The starting design is a nanobody modelled against the toxin ParE1 from Planktotalea frisia.

Target: MSSFFVSDAASLRINEIYRCTRKTWGDPQARKYILGLFDLFDQLARRERPWRVIPAEFGVQGYFTQYEKHFLFWRKRKDGGISILSILAQNMDVANHLSSDAK

Starting nanobody: QVQLQESGGGSVQAGGSLTLSCAASGYTDRILEMGWFRQAPGKENEGVAAIFPIGGIATYADSVKGRFTISRDNAKDTVYLRMNSLKPEDTAIYYCASRLLGARTSDNWDYWGQGTQVTVSS

This is the structural model for those sequences.
Amino acid sequence: MSSFFVSDAASLRINEIYRCTRKTWGDPQARKYILGLFDLFDQLARRERPWRVIPAEFGVQGYFTQYEKHFLFWRKRKDGGISILSILAQNMDVANHLSSDAK
Amino acid sequence: QVQLQESGGGSVQAGGSLTLSCAASGYTDRILEMGWFRQAPGKENEGVAAIFPIGGIATYADSVKGRFTISRDNAKDTVYLRMNSLKPEDTAIYYCASRLLGARTSDNWDYWGQGTQVTVSS
């Protein structure tokens, strides 16, 4: 069984994404965005979506995948699933925020 | 398979409080969302509150905002609906429901409890 684990840092970022999307676009759009994000987690846990390696200059080992206006950062787990490390808007300072979330 | 068991229903005077519980059992590690629905006599089933454990995202019907709080025990597969400032129009059968990961439509709830009666008298 393939599964995903969401870190505390990533969980907080998901809450922020929901609140920001709701404020800008309303409840139905915010719900749709979050459901799509969870579906992506499940697809990645089953290796059913493409991914890229996090560039070495960010100092964090792992992978990333684009979802709409965000980058999703994750690692493989020994049990065959994945850990979600962070979710950052594409215009954020990835090096700083990713290092902090991945601790 | 997921089984849902509601508890905590009963009778209370207007202005009172009740807390409903919904315990999930069976294969619960794929639960994406849990929520409460209600059906009053002669009315359609309506959503009351829902929670995504991931992100701690709770949503509410407009008619209950500020009065009801949905929460989840992180160590248990149990959700709670704390209902304060109850009104006679809150009288209904309350149903717990769950949505599993992998469902593609936002209007499908995969498992339902049998319901618990809440009666609010004037």
């Amino acid at each position: 069984m393939s599964s995903f684990f969401v870190s505390d840092a990533a969980s907080l970022r998901i809450n922020e994404i929901y609140r920001c999307t709701r404020k800008t676009w309303g409840d139905p759009q915010a719900r749709k965005y979050i459901l799509g994000l969870f579906d992506l987690f499940d697809q990645l846990a089953r290796r059913e979506r493409p991914w890229r390696v996090i560039p070495a200059e960010f100092g964090v080992q792992g992978y990333f995948t684009q979802y709409e206006k965000h980058f999703l950062f994750w690692r493989k787990r020994k049990d065959g699933g994945i850990s979600i490390l962070s979710i950052l808007a594409q215009n954020m300072d990835v090096a700083n925020h990713l290092s902090s979330d991945a601790k | 398979q997921v089984q849902l068991q509601e508890s905590g229903g009963g009778s209370v005077q207007a202005g009172g409080s009740l807390t409903l519980s919904c315990a999930a059992s069976g294969y619960t590690d794929r639960i994406l969302e849990m929520g409460w629905f209600r059906q009053a006599p002669g009315k359609e089933n309506e959503g009351v509150a829902a929670i995504f454990p991931i992100g701690g995202i709770a949503t509410y019907a407009d008619s209950v905002k500020g009065r009801f709080t949905i929460s989840r025990d992180n160590a248990k597969d149990t959700v709670y609906l704390r209902m304060n400032s109850l009104k006679p129009e809150d009288t209904a059968i309350y149903y717990c429901a769950s949505r599993l990961l992998g469902a593609r439509t936002s209007d499908n709830w995969d498992y339902w409890g049998q319901g618990t009666q809440v009666t609010v008298s004037s």

Numbering runs sequentially along each chain, without an antibody scheme; residues are the binder's unless marked as the target's. All structures and outcomes here come from a structural model and, however plausible, remain unverified predictions.

The nanobody lies across target helices and strands. L32 in CDR1, F52 and I54 in CDR2, and L101 in CDR3 surround target F38. R30, E33 and R104 form salt bridges with target D42, R31 and D39, respectively. Each trial modifies the best design so far, called the reference.

## Trial 1

Problem: Y27 grazes target M1, F52 and I54 flank target F38, and G55's backbone hydrogen-bonds to target S11 and N15. What does Y27→F + F52→H + I54→M + G55→A do?

Solution: Computed binding goes down sharply, with no reliable pose. Polar histidine may suit the hydrophobic patch poorly, but any of the four could be responsible.

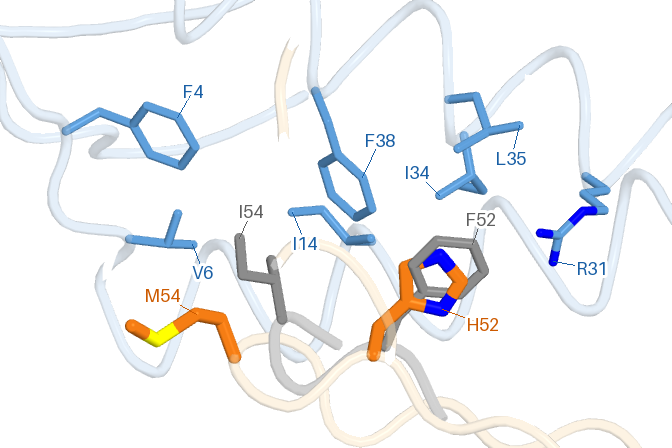
I54→M and F52→H overlaid on the earlier pose near target F4, R31, L35 and F38, with old side chains gray, new ones orange and target residues blue. The close-ups each come from a single predicted structure, whose polar contacts are dashed; a bond that most other predictions lack is treated as absent in the text.

## Trial 2

Problem: D29 brushes target M1, while F52 rests on target R31, L35 and F38. How does D29→S + F52→Y fare?

Solution: The calculation disfavors it, and the pose is uncertain. Burying tyrosine's hydroxyl could be costly, though serine may contribute.

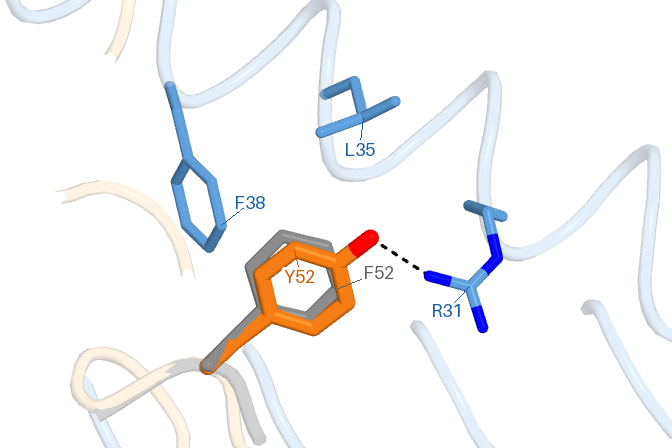
F52→Y beside target R31, L35 and F38.

## Trial 3

Problem: L32 leans on target F38. What follows from shortening it with L32→V?

Solution: This is predicted to strengthen binding and becomes the reference. Valine still touches target F38, T59 meets target Y18, and R104 loses its salt bridge. The smaller side chain may let the nanobody settle differently.

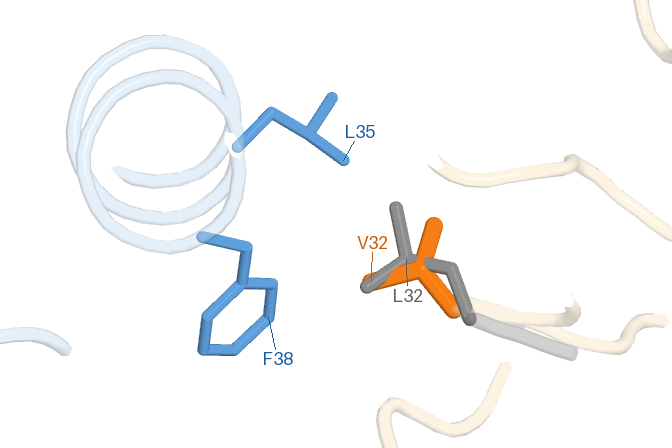
L32→V beside target L35 and F38.

## Trial 4

Problem: R30 pairs with target D42, F52 covers target R31, I34, L35 and F38, G55 bonds to target S11 and N15, and A103 skims target D39. What about R30→V + F52→W + G55→L + A103→K?

Solution: The predicted loss is large, and no dependable pose emerges. Crowding in CDR2 and removal of a salt bridge are both plausible causes.

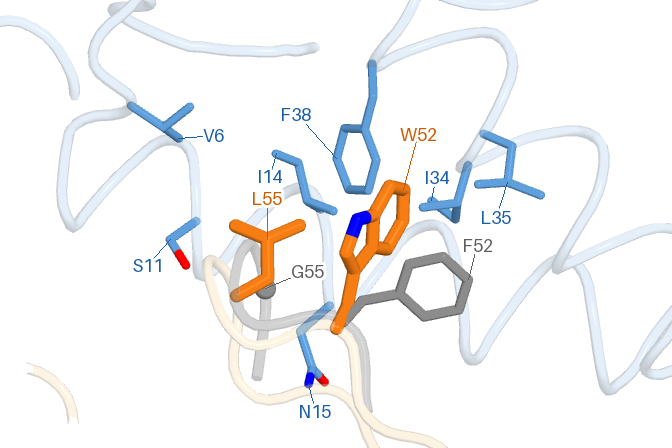
F52→W and G55→L overlaid on the earlier pose near target S11, N15, L35 and F38.

## Trial 5

Problem: Neither T105 nor S106 steadily touches the target. Does T105→D + S106→I matter?

Solution: The calculation favors the pair, which is kept. I106 reaches target P28 and T59 hydrogen-bonds to target R31, while D105 has no steady partner. Added hydrophobic contact may help, though neither substitution is tested alone.

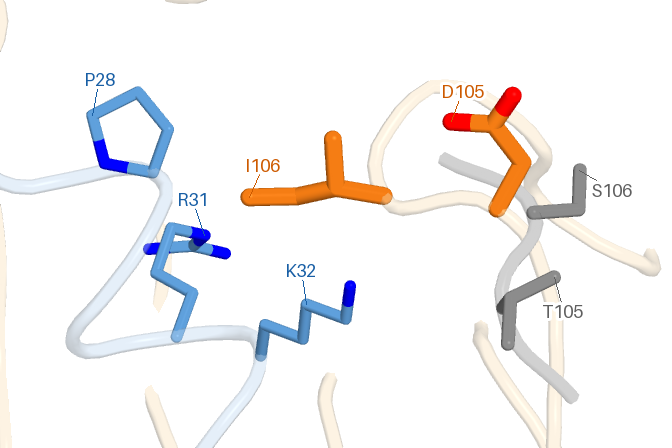
S106→I and T105→D near target P28, R31 and K32, with the old binder overlaid on the new pose.

## Trial 6

Problem: G55 offers only backbone bonds to target S11 and N15, and N108 has no steady contact. What comes of G55→V + N108→G?

Solution: Computed binding goes up, making this the reference. V55 nestles against target S11, I14 and F38 and keeps the bond to target N15, probably filling spare space. G108 makes no lasting contact. At target R31, I106 gains a backbone bond while F52 and T59 let go.

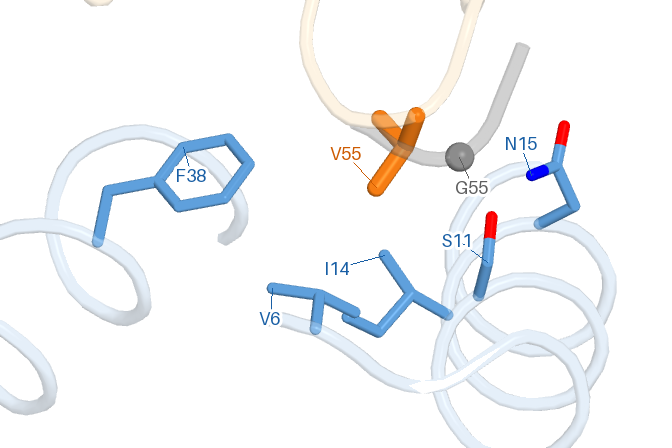
G55→V beside target S11, I14, N15 and F38.

## Trial 7

Problem: V55 occupies that space, and T59 hardly reaches target Y18. How does V55→M + T59→F compare?

Solution: It is predicted to weaken binding greatly. F59 spreads over target Y18, D27, A30 and R31, but M55 lacks the bond to target N15, and I54 leaves target V6. The extra bulk may displace CDR2.

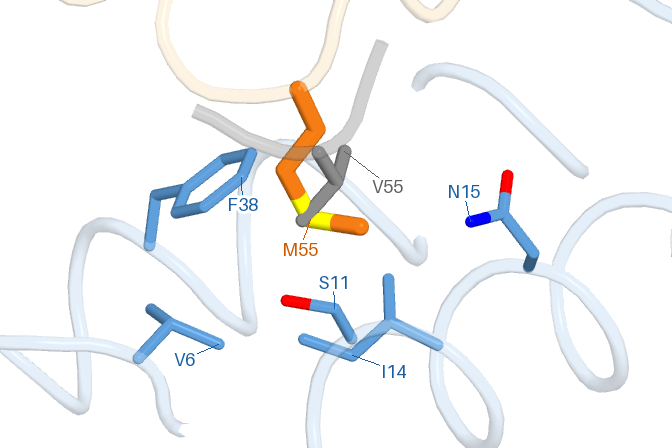
V55→M beside target S11, I14, N15 and F38.

## Trial 8

Problem: I57 lies on target N15 and Y18; R99 touches target L35 near the like-charged target R31. What does I57→F + R99→I do?

Solution: The pair is computed to be strongly unfavorable. Both positions keep their packing partners and the charge conflict disappears, but V55's bond to target N15 and L101's contact with target F4 are lost. Altered loop positioning may outweigh any electrostatic relief.

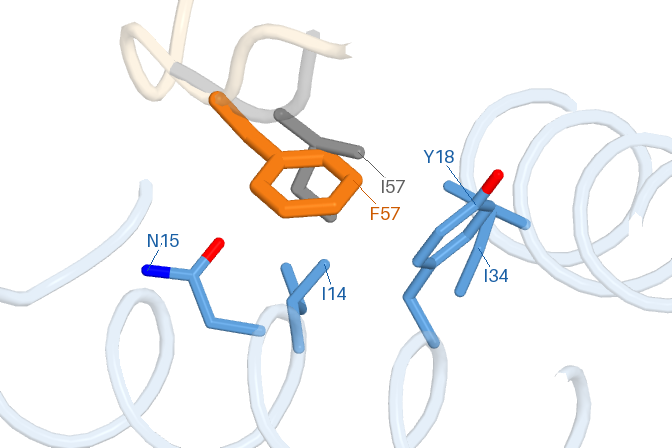
I57→F beside target I14, N15, Y18 and I34.

## Trial 9

Problem: L101 sits against target F4, F38 and D42. What happens with L101→Y alone?

Solution: Computed binding drops steeply. Tyrosine touches the same three residues, so the contacts do not explain the result.

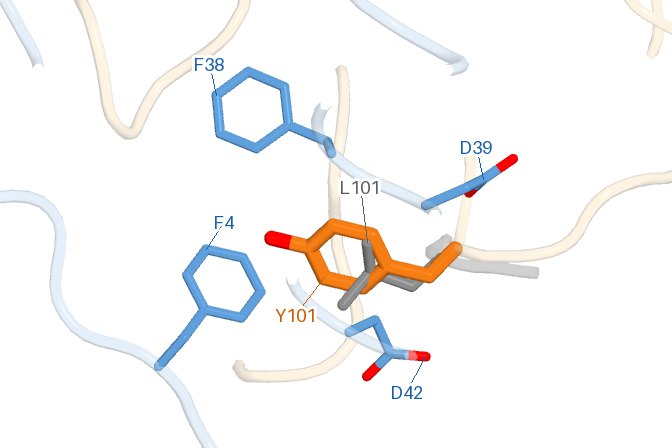
L101→Y beside target F4, F38, D39 and D42.

## Trial 10

Problem: L101 holds that same site, I106 engages target R31 and K32, and P53 and G108 lack steady contacts. What about P53→R + L101→F + I106→L + G108→E?

Solution: The result is a predicted loss. F101 keeps leucine's partners, and L106 touches target P28, R31 and K32 without the backbone bond. R53 and E108 find no partner. V55 loses target S11 and N15, perhaps because replacing proline reshapes CDR2.

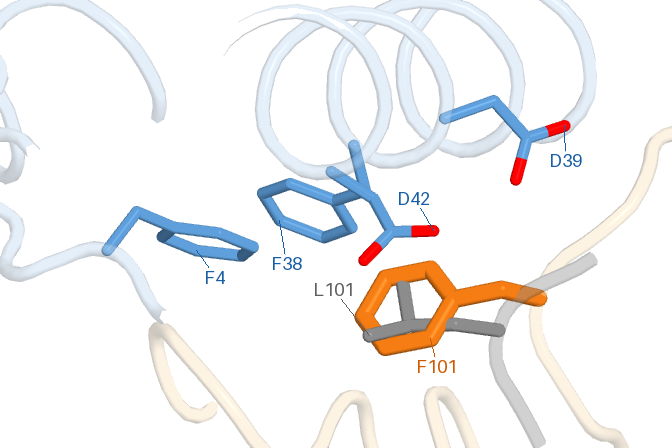
L101→F beside target F4, F38, D39 and D42.

## Trial 11

Problem: D29 grazes target M1, I57 meets target N15 and Y18, I106 holds target R31 and K32, and G108 has no steady partner. How does D29→S + I57→M + I106→G + G108→D fare?

Solution: The calculation disfavors it. M57 adds target I14, but the other three make no steady contact, and V55 loses target I14 and N15. Giving up I106's grip may be part of the cost.

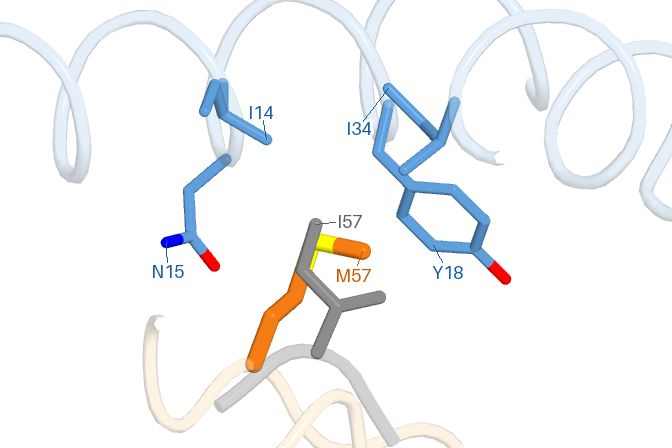
I57→M beside target I14, N15, Y18 and I34.

## Trial 12

Problem: T59 skims target Y18, L101 contacts target F4, F38 and D42, and A103 and R104 lack steady contacts. What follows from T59→S + L101→Y + A103→N + R104→P?

Solution: This is a predicted gain, and all four carry forward. Contacts at these positions are essentially unchanged. Since L101→Y alone is strongly disfavored, its companions matter; proline might shape CDR3 to accommodate the ring.

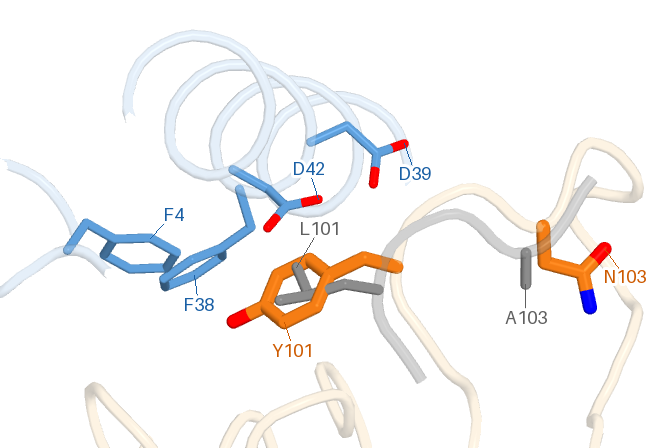
L101→Y and A103→N near target F4, F38, D39 and D42.

## Trial 13

Problem: V32 touches target L35 and F38, Y101 target F4, F38 and D42, and I106 target R31 and K32; G108 touches nothing steadily. What does V32→L + Y101→L + I106→S + G108→N do?

Solution: Computed binding falls heavily, leaving no trustworthy pose. All four restore starting residues, probably undoing several earlier gains together.

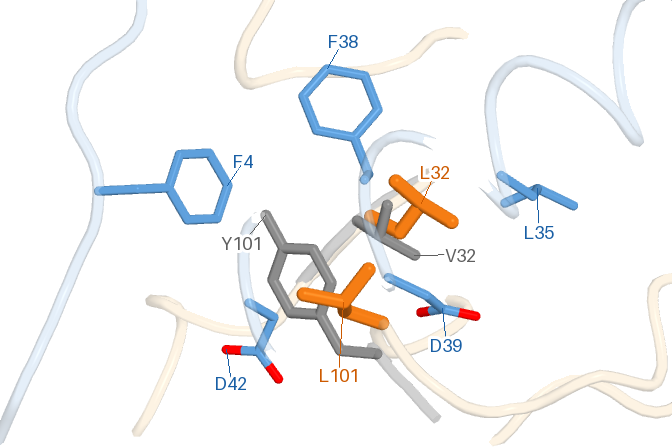
Y101→L and V32→L overlaid on the earlier pose near target F4, L35, F38 and D42.

## Trial 14

Problem: I57 now spans target I14, N15 and Y18. How does the polar substitution I57→Q compare?

Solution: It is predicted to weaken binding. Glutamine retains only target Y18, suggesting that this site prefers a hydrophobic side chain.

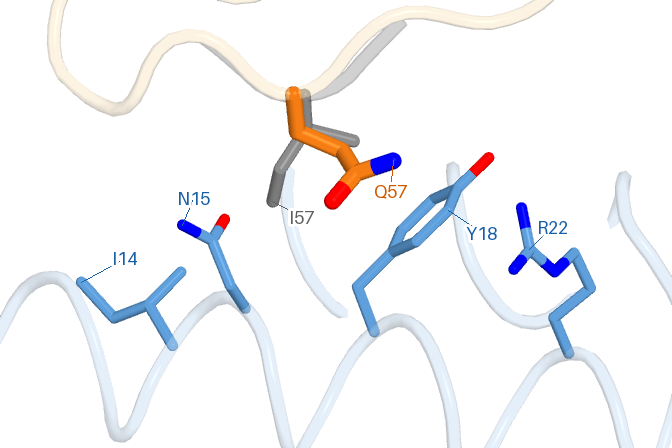
I57→Q beside target I14, N15, Y18 and R22.

## Trial 15

Problem: F52 covers target I34, L35 and F38, while V55 contacts target S11, I14, N15 and F38. What comes of F52→Y + V55→Q?

Solution: The pair is computed to be highly unfavorable, and its placement is unreliable. Both substitutions bring polar groups to a largely hydrophobic surface, where shedding water may go unrewarded.

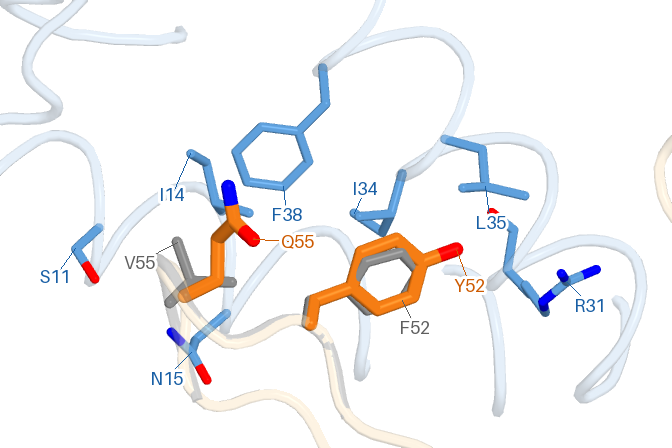
V55→Q and F52→Y overlaid on the earlier pose near target I14, N15, L35 and F38.

## Trial 16

Problem: R30 bridges to target D42 near the like-charged target R46, and E33 bridges to target R31. What does R30→S + E33→M do?

Solution: Computed binding goes down. S30 loses contact, and M33 merely rests on target R31, which trades I106's backbone bond for a hydrogen bond with S59. Losing both salt bridges is the likely cost.

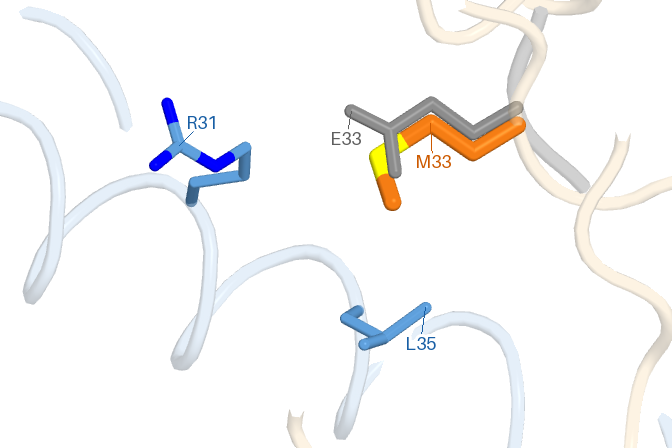
E33→M beside target R31 and L35.

## What the target wants

The best design comes from trial 12, with a confidently modelled interface and much stronger predicted binding than the start.

Final nanobody: QVQLQESGGGSVQAGGSLTLSCAASGYTDRIVEMGWFRQAPGKENEGVAAIFPIVGIASYADSVKGRFTISRDNAKDTVYLRMNSLKPEDTAIYYCASRLYGNPDIDGWDYWGQGTQVTVSS

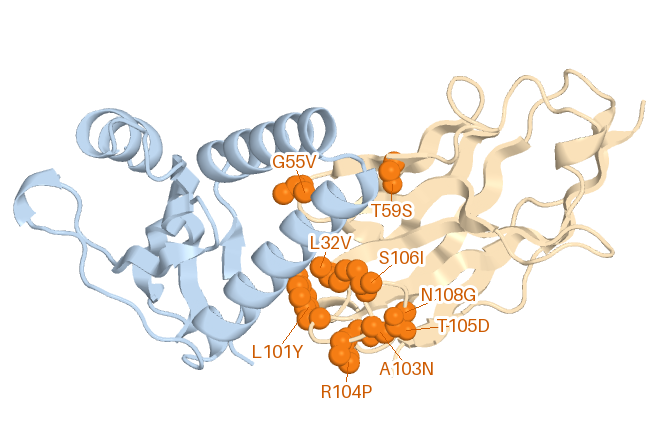
The final complex, with the target pale blue, the binder pale orange and side chains that differ from the start as orange spheres.

The predictions favor a hydrophobic cluster around target F38: compact valines at 32 and 55, phenylalanine at 52 and isoleucine at 54, with I57 extending to target I14 and Y18. Y101 is favored only with its accompanying substitutions. Around this cluster, they favor keeping R30 and E33 paired with target D42 and R31, and I106 against target K32. Backbone bonds from V55, G102 and I106 to target N15, D39 and R31 complete the interface.

The calculation disfavors a polar glutamine at 57, and every combination that replaces F52, enlarges V55 or removes the salt bridges from R30 and E33, though individual blame there remains uncertain.